Side-chain substitutions in an antibody against Veillonella HsxD

The target was HsxD, a His-Xaa-Ser system protein from Veillonella. The site was a surface made mostly of strands, where charged side chains lay among aromatic ones, and the binder was an antibody Fv with a heavy and a light chain. All structures and binding outcomes described here were computed, and none was measured.

Target sequence: MANYFIRKENDFVYFVELKKEFYEPKAVMYAANMFTDQCYIKIDEVDFDTVGVWFKLKLEADKDKLERLLGDFCNEALKKQVQIDLDDRFGKLREIIYHKAFDKAGGID

Starting antibody: VH: EVQLQQSGPELVKPGASVKMSCKASGYTSTDYMMNWVKQSHGKSLEWIGRIIAKNGYTFYNQKFKGKATLTVDKSSRTAHMELRSLTSADSALYFCVRLDYTREESKEYWGQGTTVTVSS VL: DILLTQSPAILSVSPGERVSFSCRASQSVGAFLHWYQQRTNGSPRLVIKYASTLESGIPSRFSGSGSGTDFTLSINSVESEDIADYYCQQFMQIPYTFGGGTKLEIK

This is the structural model for those sequences.
Amino acid sequence: MANYFIRKENDFVYFVELKKEFYEPKAVMYAANMFTDQCYIKIDEVDFDTVGVWFKLKLEADKDKLERLLGDFCNEALKKQVQIDLDDRFGKLREIIYHKAFDKAGGID
Amino acid sequence: EVQLQQSGPELVKPGASVKMSCKASGYTSTDYMMNWVKQSHGKSLEWIGRIIAKNGYTFYNQKFKGKATLTVDKSSRTAHMELRSLTSADSALYFCVRLDYTREESKEYWGQGTTVTVSS
Amino acid sequence: DILLTQSPAILSVSPGERVSFSCRASQSVGAFLHWYQQRTNGSPRLVIKYASTLESGIPSRFSGSGSGTDFTLSINSVESEDIADYYCQQFMQIPYTFGGGTKLEIK
């Protein structure tokens, strides 16, 4: 099952569907924010398992670049999601280390 | 070409319910959304909600939660809207609005409207 | 809810004149705004999508501009077939909302 689908509305508007199981809202919003100087962007729930991101070009002269821009967006969303997953893993480890340290220092529970 | 045919006019009493239909003729896709729009007094337009045809998932304008219920019958390819606990404020023209998506473009189709008249 | 304010309520112009319809949003809707035409006894018909994109089959005398909170629909040379009510509609966020409409009349 694909983690995203790209749909064309017209030459200046594309719509990307992202599966929620692969992308958290933070990753989607972070990636989208990287392109707000080039596009008007809307993020909305499409379905129970799907988030939609609409891209409307600000400059019609850039229409030939839109597909590359969407590919870049999808890559940035993936990169950010990987970073979030890694941060969660390190954060949990850091909490375990603190808990053990406090237990040795005086039994705080 | 898709044409949307809505069910005929309804004359109903206060407190009753009404269920109207919206059916596409010609080519039909399963990848569409059906929106519903209320038009009061021939001018004021209000979005009621939408339903995803593939799985029946709905989004409602909070104003119409509890008033309107949207469904789709996949076997007959017919969308329905039920309005309950009718009052005179519900007297209006109700449109179904179908939005089809393809890889190249989206297409939007409007039904002819169903008139609901609530008489005391 | 995002309020869309259309002004004026009625535009009365002579054939061949340029006319502009105003739509103001209570908060930014980016470019996620459509313009609809509704003739007497007809269903609404999409004229301009995404603030500025002319819908297929609509005469080139129609154009749209604006972003954020201020939007304009223009007809550069009004024809008798353009007599209708015109509505803006935002779809930036649920609930989607419509403006109150502007009626175009020909003198």

Residues are numbered sequentially along each chain, not by an antibody scheme. In the starting model, heavy CDR-H2 lay against target Glu45, Asp47 and Phe48, while CDR-H1 and CDR-H3 reached target Arg7, Lys8 and Glu9. The light chain covered target Val13, Tyr40, Ile41, Lys42, Trp54 and Lys56. Each candidate was built on, and compared with, the best design so far, called the current lead.

For the light A31I candidate, predicted affinity fell sharply relative to the starting antibody. Light Ala31, in CDR-L1, had rested against target Tyr40 and Lys56, but with isoleucine the complex could not be modelled reliably. The branched side chain may have needed more room than the site offered. Alanine was kept.

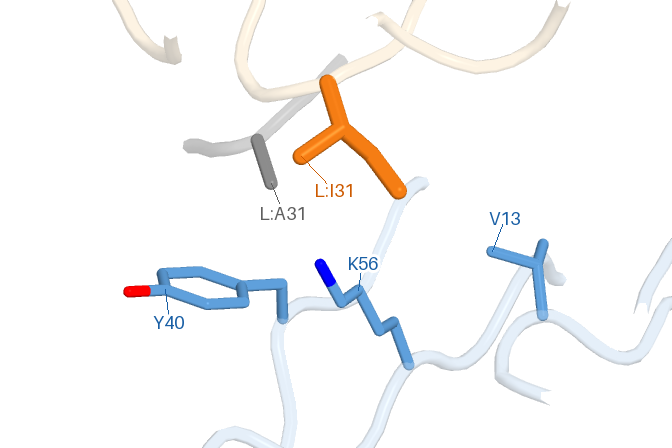
Light A31I is shown with the old side chain in gray, the new one in orange, and target Val13, Tyr40 and Lys56 in blue. These views use one predicted model apiece and draw its polar contacts as dashes; the discussion ignores those that don't recur across predictions.

Next door, light F32W was predicted to make the antibody bind better. Phenylalanine had lain against target Tyr40, Ile41, Lys42 and Trp54, and tryptophan kept these partners while reaching Phe55 and Lys56. Backbone hydrogen bonds also appeared between heavy Ser106 and target Glu9, and between light Tyr50 and target Lys56. The broader indole ring probably covered this patch more completely. This candidate became the current lead.

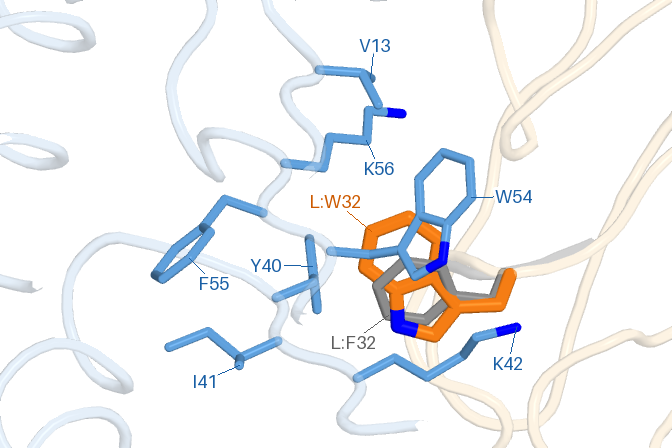
Light F32W is shown with target Val13, Tyr40, Ile41, Lys42, Trp54, Phe55 and Lys56.

With light F91L in place in CDR-L3, modelled binding was stronger than for the current lead. Leucine preserved a backbone hydrogen bond to target Lys42 but gave up the ring's packing there. Elsewhere, heavy Ile52 met target Asp47, heavy Tyr101 met target Phe15, and heavy Asp31 recovered its original salt bridge to target Arg7. Some contacts lapsed, including the hydrogen bond from heavy Tyr57 to target Glu45. The smaller side chain may have let the whole antibody settle differently, and it was carried forward.

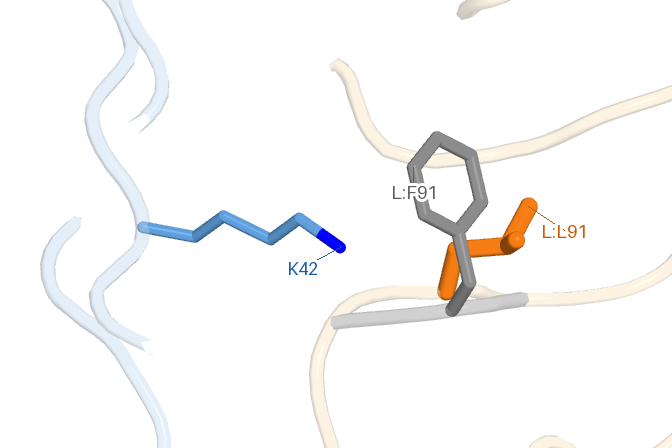
Light F91L is shown beside target Lys42, with the earlier antibody laid onto the new pose.

Heavy R103W, in CDR-H3, was computed to be unfavorable. Arginine and tryptophan each only grazed target Lys8, so the large ring gained no useful packing. A hydrogen bond from heavy Arg50 to the backbone of target Glu45 disappeared, but the local contacts did not explain the decline. Arginine stayed.

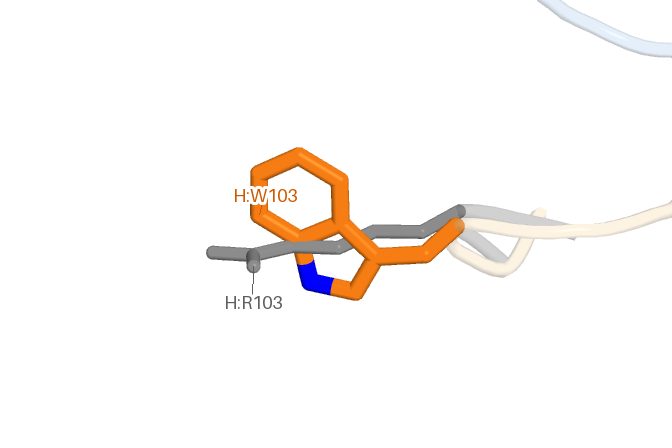
Heavy R103W is shown with no target residue near enough to be drawn.

With heavy E105D introduced in the same loop, predicted affinity fell. Glutamate had brushed target Lys8 and Glu9, whereas the shorter aspartate made no lasting contact. Heavy Tyr57 regained its hydrogen bond to target Glu45, but heavy Asp31, Tyr101 and Ser106 lost interactions with target Arg7, Phe15 and Glu9, respectively. Glutamate may therefore have helped position the loop, and it was retained.

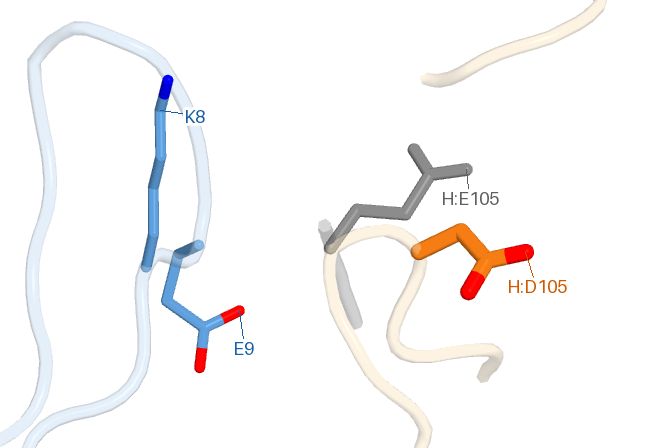
Heavy E105D is shown near target Lys8 and Glu9.

The light I94K candidate outperformed the current lead in predicted binding. Isoleucine at this CDR-L3 position had no consistent partner. Lysine formed a salt bridge with target Asp44 and a hydrogen bond to the backbone of target Glu45, while heavy Arg50 lost its own bond to that backbone. Heavy Phe59 also gained packing against target Asp47. A long, positively charged side chain plausibly suited this acidic stretch, and the candidate became the current lead.

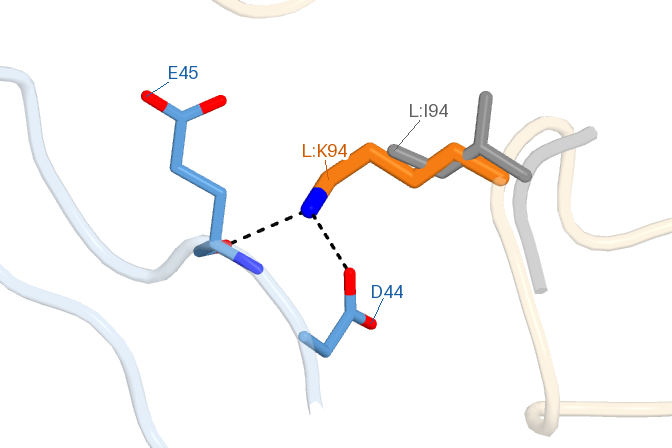
Light I94K is shown with target Asp44 and Glu45.

For heavy N55F, in CDR-H2, computed affinity dropped far below that of the current lead. Asparagine had formed a hydrogen bond with target Asp47, whereas phenylalanine simply lay against Asp47 and Phe48. Other losses included the packing of heavy Phe59 on target Asp47 and the backbone bond between heavy Ser106 and target Glu9. Covering a carboxylate while removing its polar partner was probably costly, and the substitution was dropped.

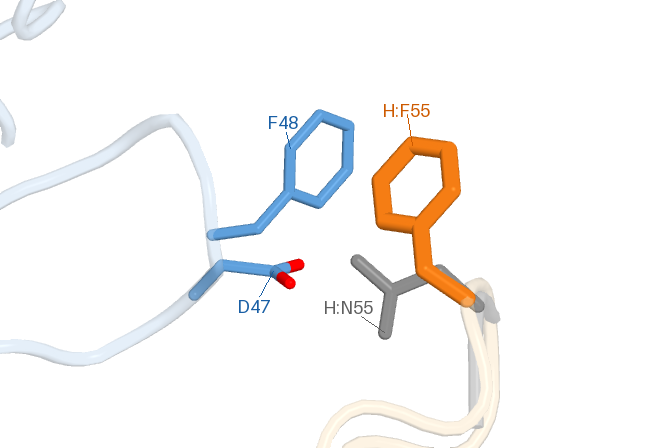
Heavy N55F is shown with target Asp47 and Phe48, the earlier antibody laid onto the new pose.

Heavy E104K, in CDR-H3, made essentially no difference to predicted binding. Glutamate had formed a salt bridge with target Lys8, while lysine only skimmed Lys8, Glu9 and Asn10. Ion pairs at a protein surface often contribute little because water competes for both charges, which could explain why even a charge reversal was tolerated. The current lead was unchanged.

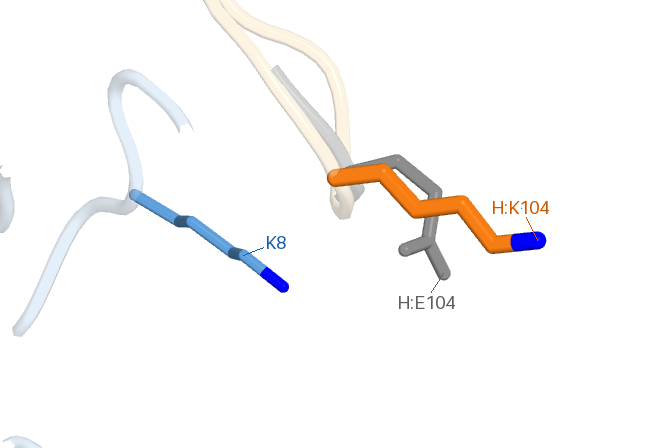
Heavy E104K is shown beside target Lys8.

With heavy D31E in place in CDR-H1, modelled binding was about the same as for the current lead. Both acids formed a salt bridge with target Arg7, so the extra methylene apparently fitted without adding anything. Aspartate stayed.

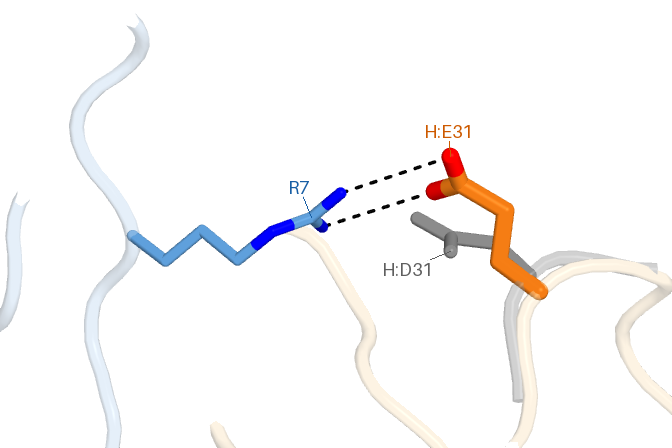
Heavy D31E is shown beside target Arg7.

Heavy D31Y had no appreciable effect on computed affinity. Tyrosine replaced the salt bridge with packing against target Arg7 and a hydrogen bond to target Glu17. Either the new contacts balanced the old one or the position contributed little. The substitution was not adopted.

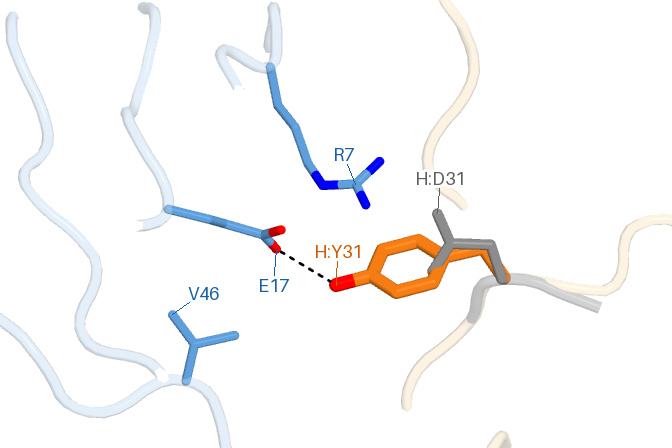
Heavy D31Y is shown with target Arg7, Glu17 and Val46.

With light Y50R introduced in CDR-L2, predicted affinity fell steeply. Tyrosine had hydrogen-bonded to target Glu9 and nestled against Glu9, Val13 and Lys56. The arginine candidate yielded no trustworthy binding arrangement, so its contacts could not be read. A flexible, charged side chain was presumably a poor replacement for a flat ring with a polar tip. Tyrosine was kept.

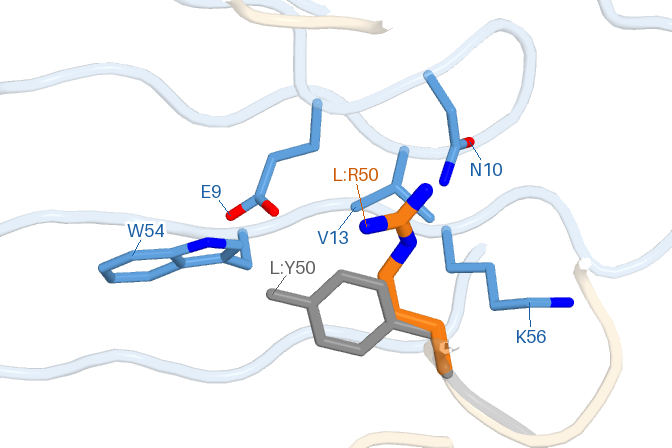
Light Y50R is shown with target Glu9, Asn10, Val13, Trp54 and Lys56.

The heavy Y101F candidate matched the current lead in modelled binding. Either ring at this CDR-H3 position packed against target Arg7 and Phe15, suggesting that the hydroxyl was dispensable. Light Trp32 lost a contact with target Val13 at no evident cost. The current lead stood.

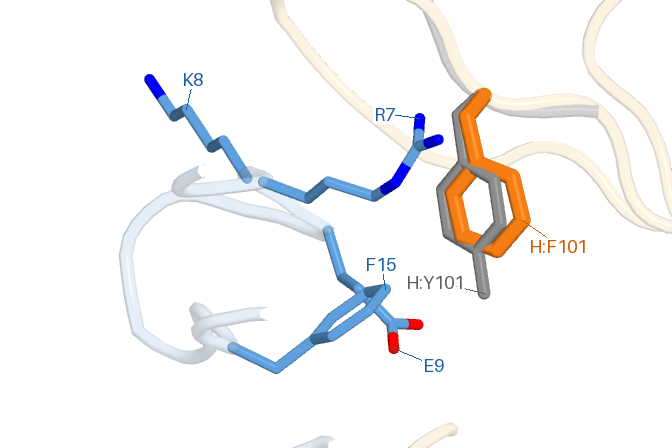
Heavy Y101F is shown with target Arg7, Lys8, Glu9 and Phe15.

For light Y96H, in CDR-L3, predicted affinity stayed level. Tyrosine had donated a hydrogen bond to target Asp44, which histidine scarcely reached, and heavy Phe59 lost its packing against target Asp47. The bond may have been expendable because light Lys94 also engaged target Asp44. Histidine was not carried forward.

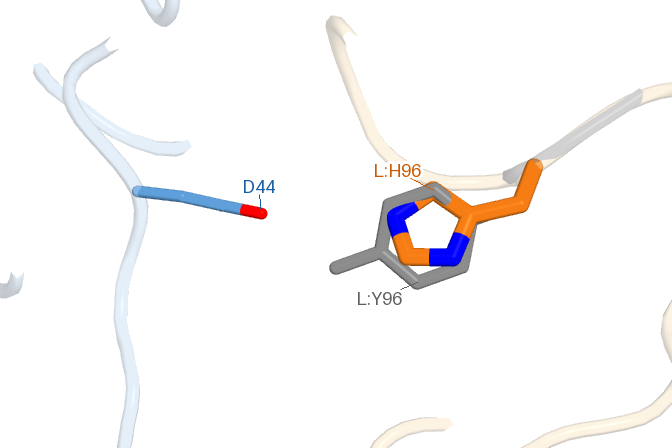
Light Y96H is shown beside target Asp44, with the earlier antibody laid onto the new pose.

Heavy E104D was predicted to leave binding much as it was. The shorter acid lost the salt bridge to target Lys8 and made only glancing contact with Lys8 and Asn10. Together with the lysine candidate, this suggested that the bridge carried little weight. Glutamate remained.

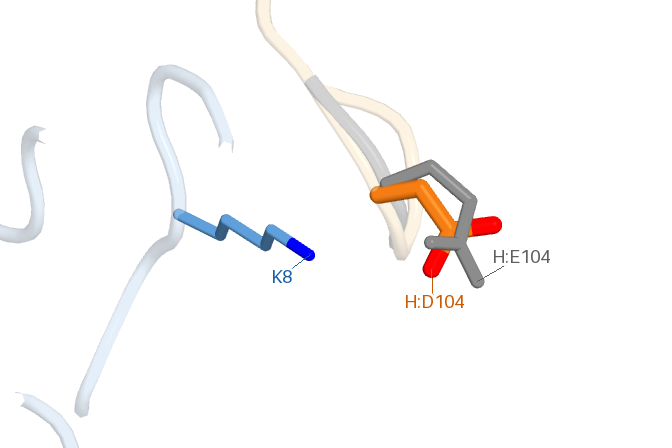
Heavy E104D is shown beside target Lys8.

With light A31W in place, computed binding was far weaker than for the current lead. Alanine had sat against target Tyr40, and with tryptophan no dependable placement of the antibody emerged. As with isoleucine, excess bulk was the likely cause, even though the neighboring position had accepted the same ring. The candidate was set aside.

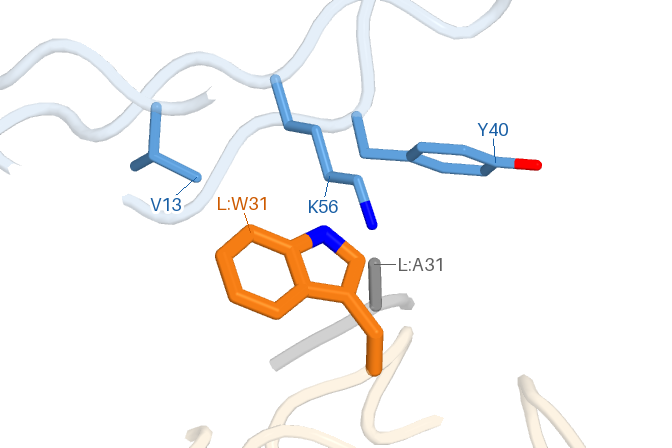
Light A31W is shown with target Val13, Tyr40 and Lys56.

Light Y50D was unfavorable in the predictions. Aspartate made a backbone hydrogen bond to target Lys56 but lacked tyrosine's packing and its bond to target Glu9. Heavy Ser106 also lost contacts with target Glu9, as did heavy Tyr101 with target Phe15. Since both charges had fared poorly here, losing the tyrosine ring seemed a better explanation than the sign of the charge. Tyrosine stayed.

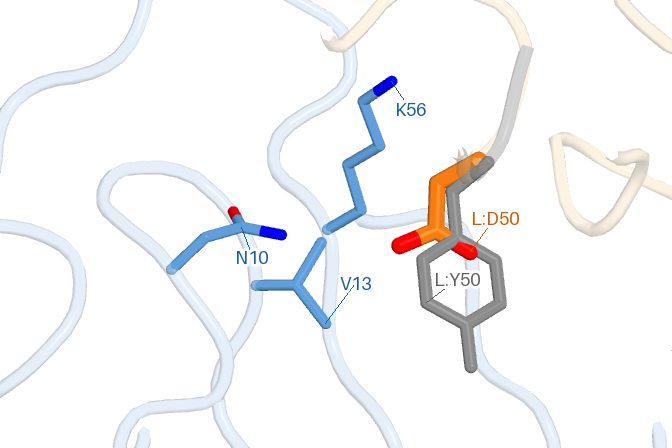
Light Y50D is shown with target Asn10, Val13 and Lys56, the earlier antibody laid onto the new pose.

With heavy D31G introduced, predicted affinity held steady. Glycine gave up the salt bridge to target Arg7 and made no persistent contact in its place. With nothing to compensate for the loss, the result favored the view that this side chain contributed little. The current lead was retained.

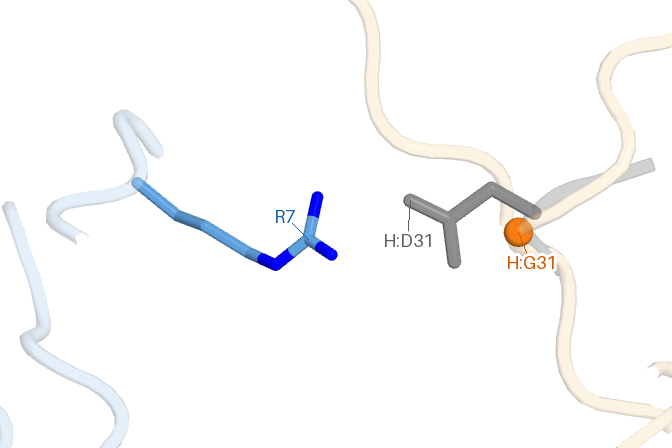
Heavy D31G is shown beside target Arg7.

The light A31L candidate greatly underperformed the current lead in modelled binding. Leucine still touched target Tyr40, as alanine had, but light Trp32 lost its packing against target Val13. Light Ser52 and framework Ser67 also lost their hydrogen bonds to target Lys56 and Tyr40, respectively. A larger side chain probably wedged the surfaces apart, an explanation that fitted isoleucine and tryptophan too. Alanine was kept.

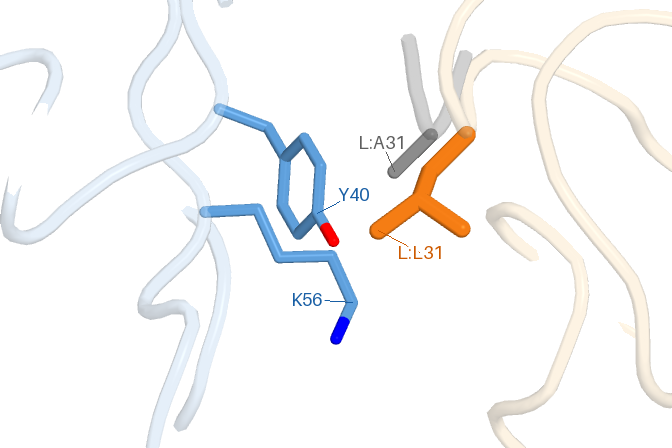
Light A31L is shown with target Tyr40 and Lys56.

The best design overall carried light F32W, F91L and I94K, with the heavy chain unchanged. Its predicted binding was far better than that of the starting antibody, and its interface was modelled with confidence.

Final antibody: VH: EVQLQQSGPELVKPGASVKMSCKASGYTSTDYMMNWVKQSHGKSLEWIGRIIAKNGYTFYNQKFKGKATLTVDKSSRTAHMELRSLTSADSALYFCVRLDYTREESKEYWGQGTTVTVSS VL: DILLTQSPAILSVSPGERVSFSCRASQSVGAWLHWYQQRTNGSPRLVIKYASTLESGIPSRFSGSGSGTDFTLSINSVESEDIADYYCQQLMQKPYTFGGGTKLEIK

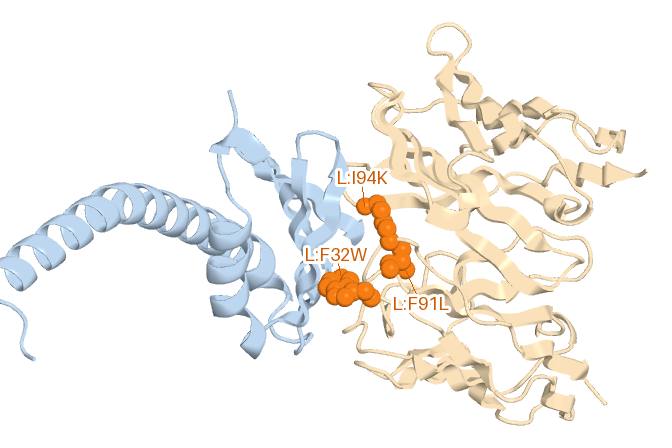
The whole final complex is shown with the target in pale blue, the antibody in pale orange, and the side chains that differ from the start as orange spheres.

Against this target, the predictions favored a closely fitted light chain: a broad tryptophan at position 32 over the patch around target Tyr40 and Trp54, a small alanine at 31, and a tyrosine at 50 spanning target Glu9, Val13 and Lys56. They preferred leucine to phenylalanine at light 91, and a lysine at light 94 to meet target Asp44. In the heavy chain, they favored a hydrogen-bonding asparagine at 55 facing target Asp47, with Arg103 and Glu105 left in place. Heavy 31 and 104 tolerated varied replacements despite their salt bridges, and heavy 101 and light 96 each accepted another ring, all without gain. The changes the predictions most disfavored were added bulk at light 31, a charged residue in place of light Tyr50, and a nonpolar ring against target Asp47.